User: The target is the type IV pilus assembly protein PilZ from Alphaproteobacteria.

Target sequence: MDEQRDERRKLPRHRTLKSARIVFGNLSQVFDCIIRNASDEGVLLKVSDTLAIPEEFLLYIDADHIRRPARAVWRTEDQIGVRFTGPAESTLKKGG

Starting minibinder: MIVLEAKSLEEMKEKIKEVLRELGASKEIEVIIYDDGNVDVELGNGEPVFVLSDWEDDELDVFLEVRGKLIIVRYRR

Backbone model:
Amino acid sequence: MDEQRDERRKLPRHRTLKSARIVFGNLSQVFDCIIRNASDEGVLLKVSDTLAIPEEFLLYIDADHIRRPARAVWRTEDQIGVRFTGPAESTLKKGG
Amino acid sequence: MIVLEAKSLEEMKEKIKEVLRELGASKEIEVIIYDDGNVDVELGNGEPVFVLSDWEDDELDVFLEVRGKLIIVRYRR
């Protein structure tokens, strides 16, 4: 089956689908999530199970090679409104 | 938690302003909704408002947290 391009119908903004990881429990617990929108102060995350996520955690944004400490400000069934509680730290130099 | 619906982006702006006034946040409120779905809210008294938004298809959800209250305004066609 040859597939012709029909790209005019699905062209979402790339950064609204950025993958991230919620990490807690001394780095032992990891949950995948999607960043829906971000600002300097916080981020909206889409998560499959918001009840499993603690109030404080680290957010790893692998595409940018950073992590940020974060706090859940509010939750819905599949979204978490997150405020950053500190600056981004590089993840490139391990253990830093 | 307060959940509101709007049938236009202008109505969404008005509802955001109205609920913030009812909470006593400020009488002077600026709401800017950008083409990419981002939203800025400025209070005349300088009090910060934590704003996030989610844009997908023809739906825009704006989440505001101020004074311990979560306000959600949803635009649906």

All structures and binding effects discussed here are computed predictions rather than measurements.

The first design changes binder aspartate 54 to methionine, glutamate 56 to aspartate and glutamate 65 to aspartate. Is its binding stronger or weaker?

Model: Much weaker, by prediction. Originally, binder Asp54 and Glu56 form salt bridges with target Arg36, while binder Glu65 rests against target Val73 and Trp74. The variant has no reliable docked position. Removing one charge and shortening two acidic side chains may undo these contacts, but the effects cannot be separated.

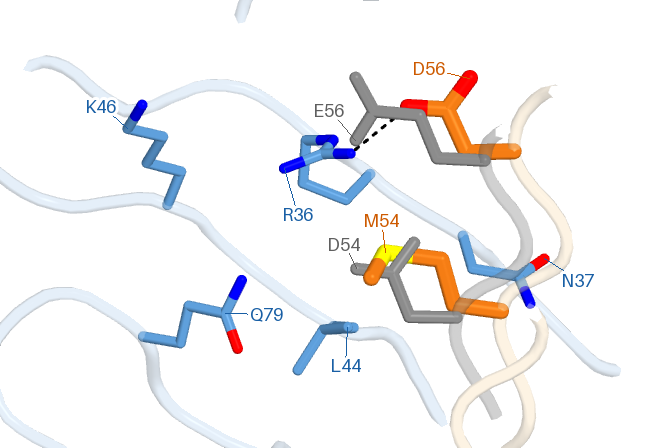
Aspartate 54 to methionine and glutamate 56 to aspartate, with old side chains gray, new ones orange and target residues, including Arg36 and Gln79, blue. Each close-up shows one of several predicted models, with close polar atoms joined by dashes; the text goes by what most predictions agree on, which may be fewer bonds.

User: Is changing aspartate 36 to leucine, phenylalanine 50 to arginine and leucine 70 to glutamate a gain or a loss?

Model: Seemingly a large loss, with no dependable complex predicted. In the parent sequence, binder Asp36 touches target Arg13, binder Phe50 covers a patch including target Val73, Val82 and Arg83, and binder Leu70 meets target Trp74. Placing two charges against largely nonpolar surfaces is a plausible cause.

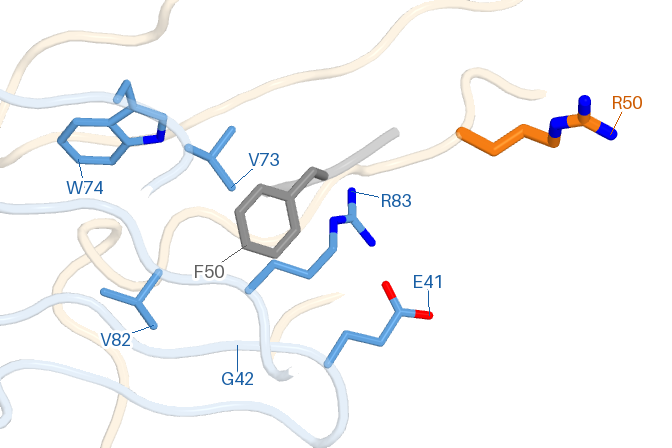
Phenylalanine 50 to arginine, overlaid on the parent pose near target Val73, Val82 and Arg83.

User: Does changing aspartate 36 to tyrosine, serine 53 to valine and phenylalanine 63 to leucine strengthen binding?

Model: No, predicted binding gets far weaker, and the binder's placement becomes uncertain. Binder Ser53 originally hydrogen-bonds to target Asn37 through both backbone and side chain, and binder Phe63 lies against target Leu44 and Trp74. Valine lacks the hydroxyl and leucine the ring, though any of the three substitutions could be responsible.

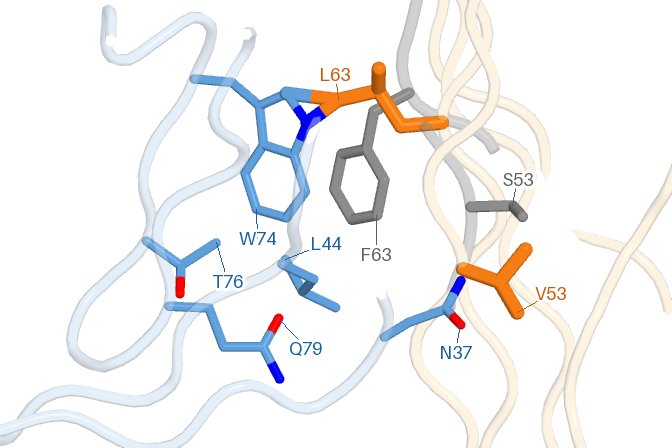
Phenylalanine 63 to leucine and serine 53 to valine, with target Asn37, Leu44 and Trp74.

User: Does aspartate 54 to glutamate alone make a better binder?

Model: No, it is predicted to be a poorer one, without a clear binding mode. Besides pairing with target Arg36, binder Asp54 contacts target Leu44 and hydrogen-bonds to target Gln79. Glutamate keeps the charge but adds a carbon, suggesting that length matters here.

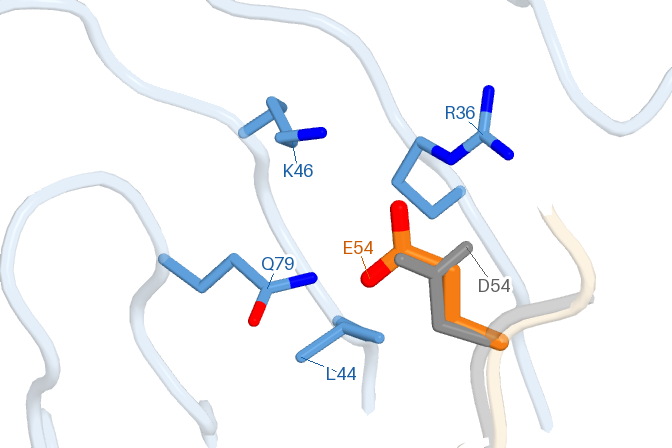
Aspartate 54 to glutamate, overlaid on the parent pose beside target Arg36, Leu44 and Gln79.

User: I need a binder at least as good as the parent sequence. Does phenylalanine 63 to glutamate clear that bar?

Model: No, it falls far short in the predictions, which yield no convincing complex. The binder's ring probably shields target Leu44 and Trp74 from water, whereas a carboxylate is costly to bury there.

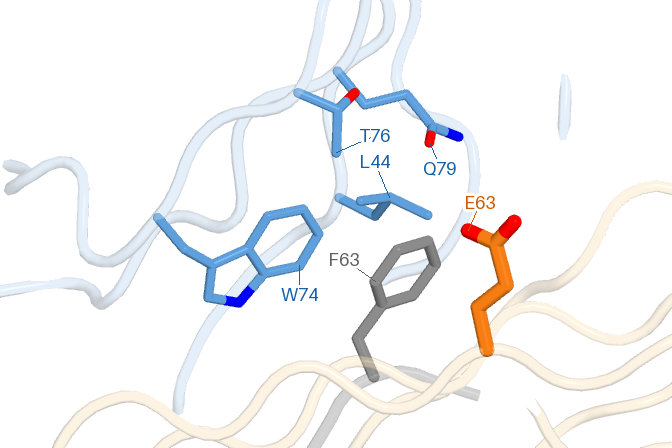
Phenylalanine 63 to glutamate, overlaid on the parent pose near target Leu44 and Trp74.

User: Stronger or weaker with leucine 52 to tyrosine, glutamate 65 to leucine and leucine 70 to proline?

Model: Much weaker, as modelled, with no trustworthy pose. Binder Leu52 originally nestles against target Val43, Leu44 and Gly81, where tyrosine's hydroxyl might fit poorly. Proline could also distort the binder strand that meets target Trp74, since it cannot donate a backbone hydrogen bond. Neither explanation is isolated.

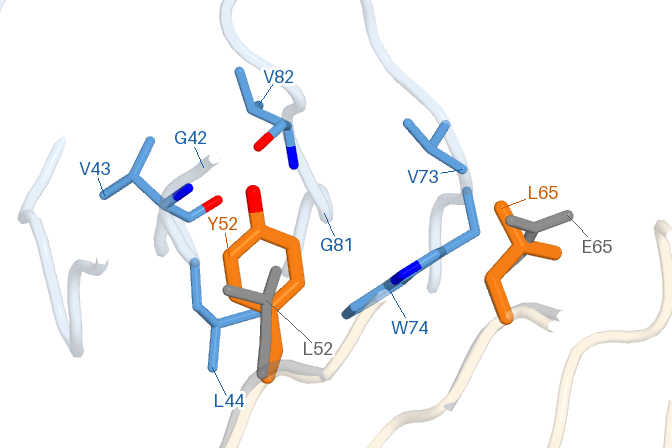
Leucine 52 to tyrosine and glutamate 65 to leucine, overlaid on the parent pose near target Leu44, Val73 and Trp74.

User: Is changing glutamate 28 to aspartate, isoleucine 32 to threonine and glutamate 65 to tyrosine a gain or a loss?

Model: A large predicted gain, and all three substitutions enter the parent sequence. Binder positions 28 and 32 make no consistent target contact before or after. Binder Tyr65 touches target Val73 and Trp74 as glutamate does, but an aromatic ring plausibly suits them better, although it cannot be credited alone. Binder Phe50 and Leu52 also now reach target Trp74, while binder Phe50 leaves target Gly42 and binder Asp54 loses its hydrogen bond to target Gln79.

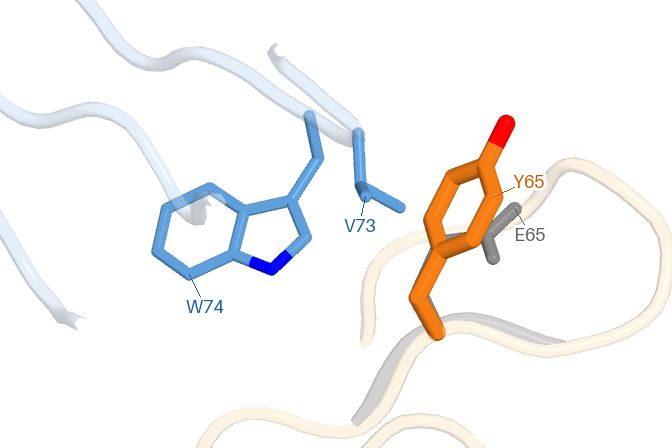
Glutamate 65 to tyrosine beside target Val73 and Trp74, with the old binder overlaid on the new pose.

User: Does phenylalanine 63 to arginine strengthen binding?

Model: No, computed binding gets far weaker. Binder Phe63 sits against target Leu44, Trp74 and Gln79, and with arginine the binder cannot be placed reliably. Both charge signs fare badly here, which suggests a need for a nonpolar side chain.

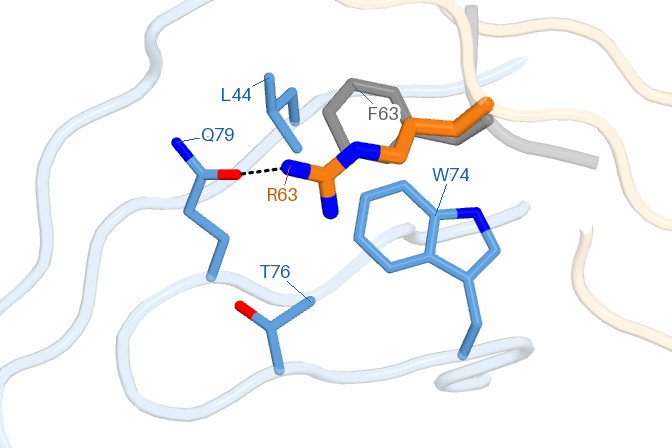
Phenylalanine 63 to arginine, with target Leu44, Trp74 and Gln79.

User: Is the isoleucine 33 to valine version a better binder than the parent sequence?

Model: No, they are predicted to be on par, so isoleucine stays. Neither side chain, on the binder's second strand, steadily touches the target. A new contact between binder Trp55 and target Arg13 brings no evident benefit.

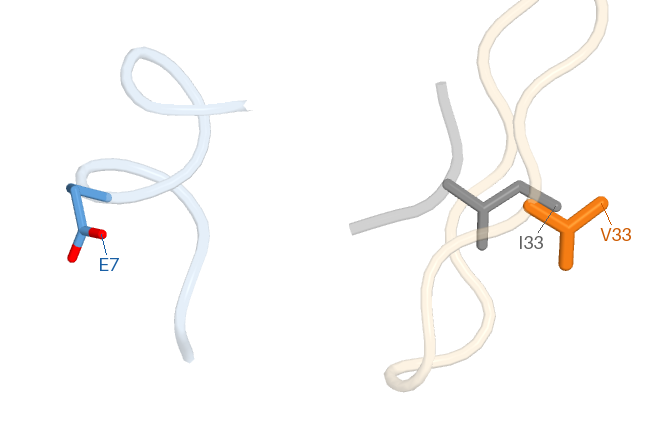
Isoleucine 33 to valine, with target Glu7.

User: Does lysine 27 to glutamate at least match the parent sequence?

Model: Yes, it matches in predicted binding, though it is not carried forward. This binder loop position stays off the interface with either residue, probably explaining why reversing its charge matters little.

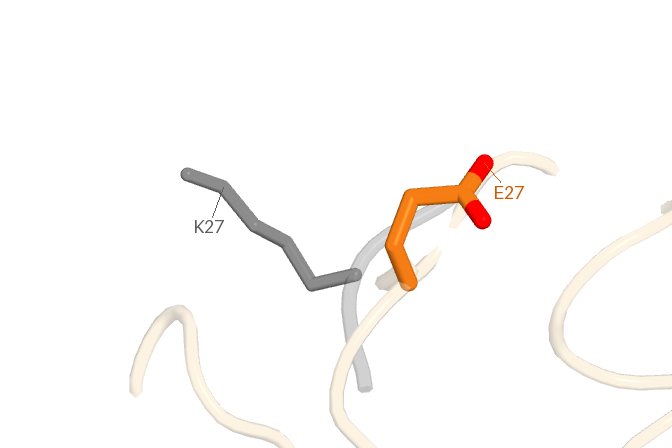
Lysine 27 to glutamate, with no target residue close enough to draw.

User: Which describes binding with isoleucine 33 to methionine: stronger or weaker?

Model: Neither; it is computed to be about equal, and the parent sequence stands. Like isoleucine and valine, methionine finds no lasting target contact, so this position appears tolerant of different nonpolar shapes.

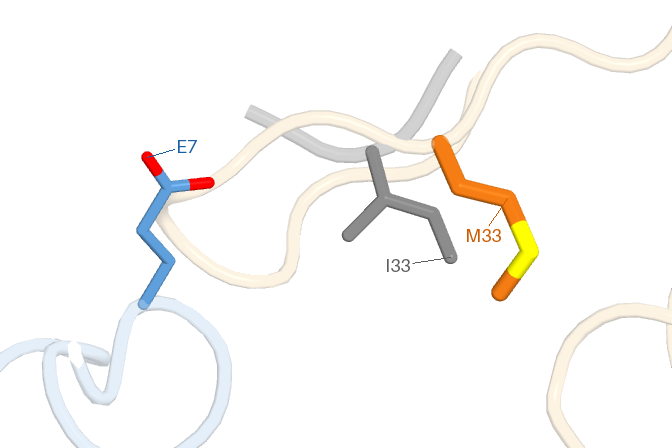
Isoleucine 33 to methionine, with target Glu7.

User: Is tyrosine 34 to phenylalanine a gain or a loss?

Model: Seemingly a wash in the predictions, so tyrosine remains. Neither ring consistently engages the target from the binder's second strand, and the hydroxyl appears dispensable.

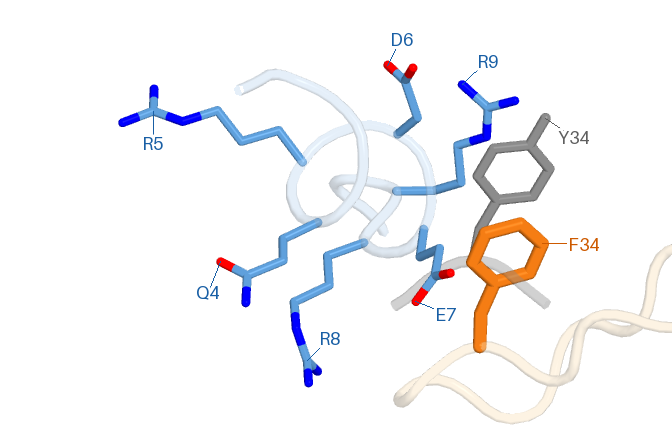
Tyrosine 34 to phenylalanine, with target residues Gln4 through Arg9.

User: Does leucine 52 to phenylalanine strengthen binding?

Model: Yes, it strengthens predicted binding and joins the parent sequence. On the binder's fourth strand, Phe52 keeps leucine's contacts with target Gly42, Val43, Leu44 and Gly81, and trades target Trp74 for Asn37. Glycines have no side chains, so they may leave room that a flat ring fills better. Binder Trp55 also gains a backbone hydrogen bond to target Arg15, while binder Phe50 loses contact with target Trp74.

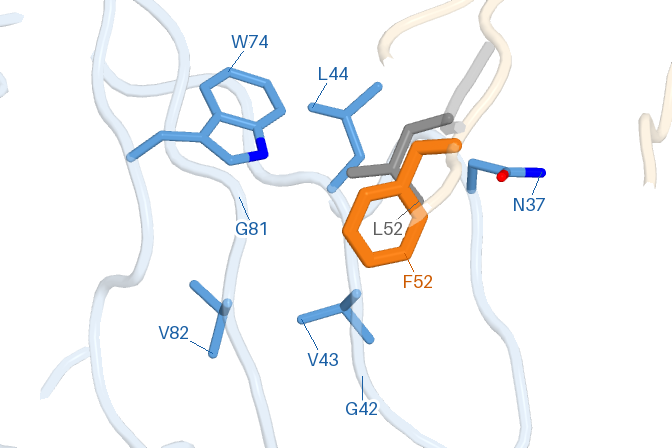
Leucine 52 to phenylalanine, among target Asn37, Gly42, Val43, Leu44 and Gly81.

User: Does aspartate 36 to alanine make a better binder?

Model: No, it is expected to be a poorer one. Either residue in this binder loop only grazes target Pro12, so direct contacts do not explain the result. The effect may be indirect: binder Asn38 and Phe52 lose contact with target Asn37, and binder Glu56 loses a salt bridge to target Arg15, although binder Ser53 gains a hydrogen bond to target Asn37.

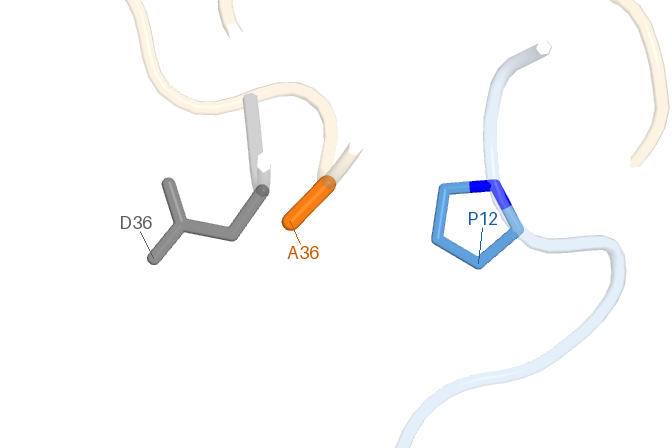
Aspartate 36 to alanine, beside target Pro12.

User: Does a design with asparagine 38 to serine, serine 53 to alanine and leucine 70 to phenylalanine meet the bar set by the parent sequence?

Model: No, it is predicted to fall far short, with no well-defined docking. In the parent sequence, binder Asn38 and the backbone of binder Ser53 hydrogen-bond to target Asn37. Serine at 38 may be too short to reach, or phenylalanine at 70 may crowd target Trp74. Alanine could in principle keep the backbone bond, but the individual effects are unknown.

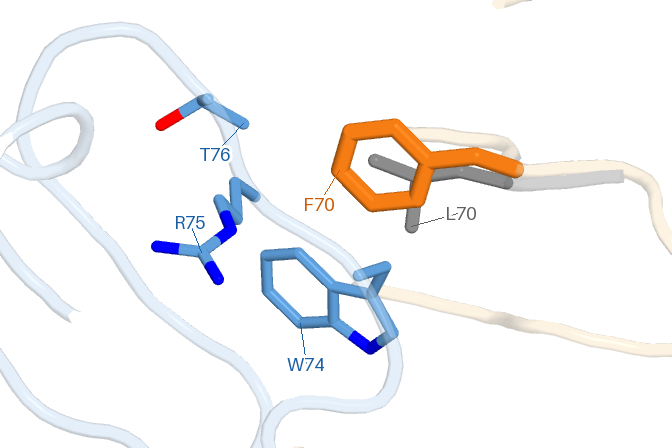
Leucine 70 to phenylalanine, overlaid on the parent pose near target Trp74, Arg75 and Thr76.

User: Stronger or weaker with phenylalanine 50 to leucine?

Model: Neither; modelled binding is about equal, and phenylalanine is retained. Binder Phe50 leans on target Val73, Val82 and Arg83, whereas leucine touches target Glu41 instead. The ring therefore seems unnecessary despite its contacts.

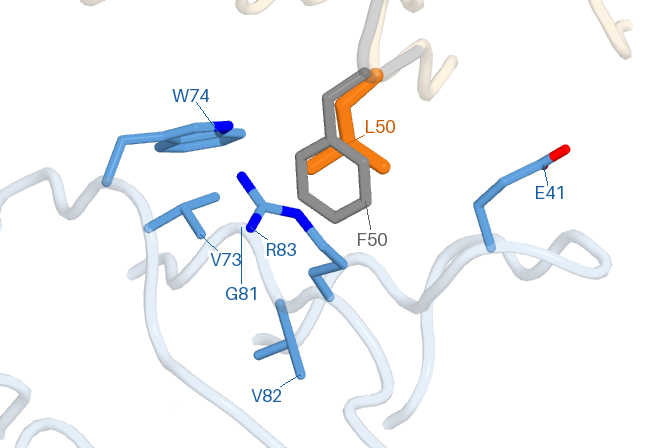
Phenylalanine 50 to leucine, with target Glu41, Val73, Val82 and Arg83.

User: Is changing aspartate 54 to histidine, glutamate 56 to phenylalanine and aspartate 58 to asparagine a gain or a loss?

Model: A large predicted loss. Binder Asp54 and Glu56 each form salt bridges with target Arg15 and Arg36. In the variant, binder His54 hydrogen-bonds to and rests against target Arg36, but binder Phe56 has no steady partner, and binder position 58 loses its faint contact with target Leu11. Binder Phe52 and Trp55 also lose their respective contact with target Asn37 and backbone bond to target Arg15. Removing the negative charge facing the arginines is the likely shared cause.

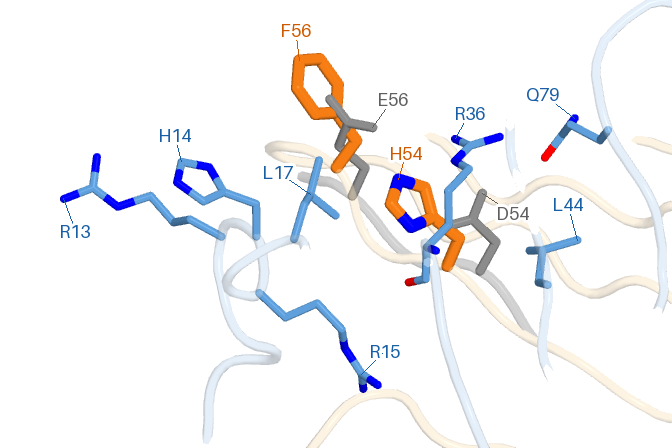
Aspartate 54 to histidine and glutamate 56 to phenylalanine, with target Arg15, Arg36 and Leu44.

User: Does changing aspartate 36 to tryptophan, phenylalanine 50 to leucine and tryptophan 55 to tyrosine strengthen binding?

Model: No, predicted binding gets far weaker, and the binder shifts. Binder positions 36 and 55 now meet target Leu11 instead of Pro12. Binder Tyr55 keeps the backbone bond to target Arg15 but no longer lies against it, and binder Glu56 loses its salt bridge there. Binder Leu50 misses target Val82, and binder Phe52 exchanges target Asn37 and Gly42 for Trp74. Since leucine at 50 is tolerated alone, the other substitutions or their combination are likelier causes.

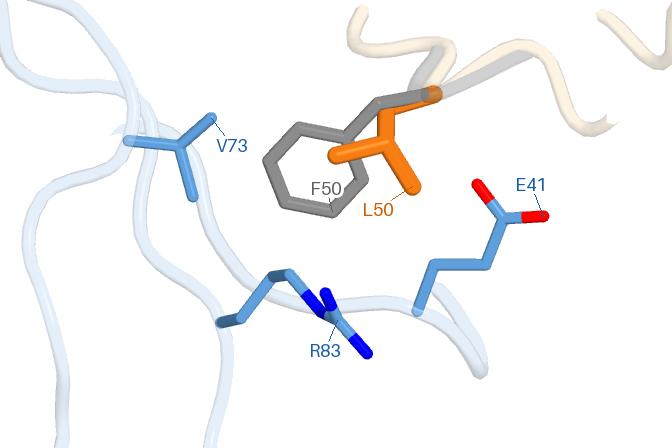
Phenylalanine 50 to leucine near target Glu41, Val73 and Arg83, with the old binder overlaid on the new pose.

User: Which design is best overall?

Model: The one combining glutamate 28 to aspartate, isoleucine 32 to threonine, glutamate 65 to tyrosine and leucine 52 to phenylalanine. It is predicted to bind far better than the starting minibinder, with a confidently modelled interface.

Final sequence: MIVLEAKSLEEMKEKIKEVLRELGASKDIEVTIYDDGNVDVELGNGEPVFVFSDWEDDELDVFLYVRGKLIIVRYRR

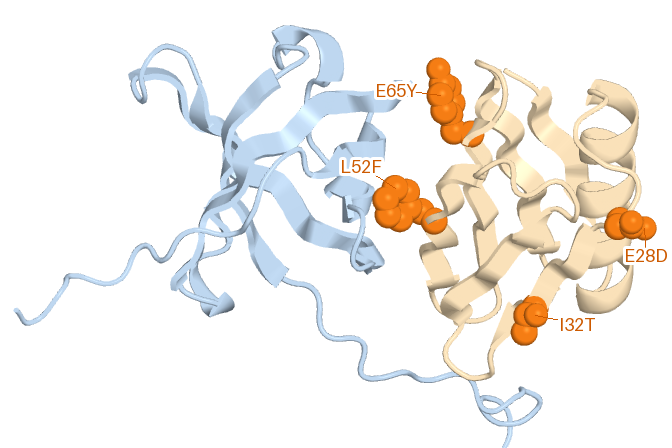
The final complex, with the target pale blue, the binder pale orange and side chains that differ from the start as orange spheres.

User: What does this target want from a binder?

Model: The predictions favor aromatic side chains over the target's nonpolar strand surface: binder Phe52 by target Gly42, Leu44 and Gly81, and binder Phe63 on target Leu44 and Trp74. Binder Tyr65 on target Val73 and Trp74 fits this pattern, though its benefit is not isolated. Binder Leu70 adds to the patch, and position 50 accepts phenylalanine or leucine.

They also favor binder Asp54 and Glu56 facing target Arg15 and Arg36, binder Trp55 against target Pro12 and Arg15, and hydrogen bonds to target Asn37 from binder Asn38 and the Ser53 backbone.

On the binder, they disfavor charge at 63, lengthening Asp54 to glutamate, trimming Asp36 to alanine and removing the acids at 54, 56 and 58 together.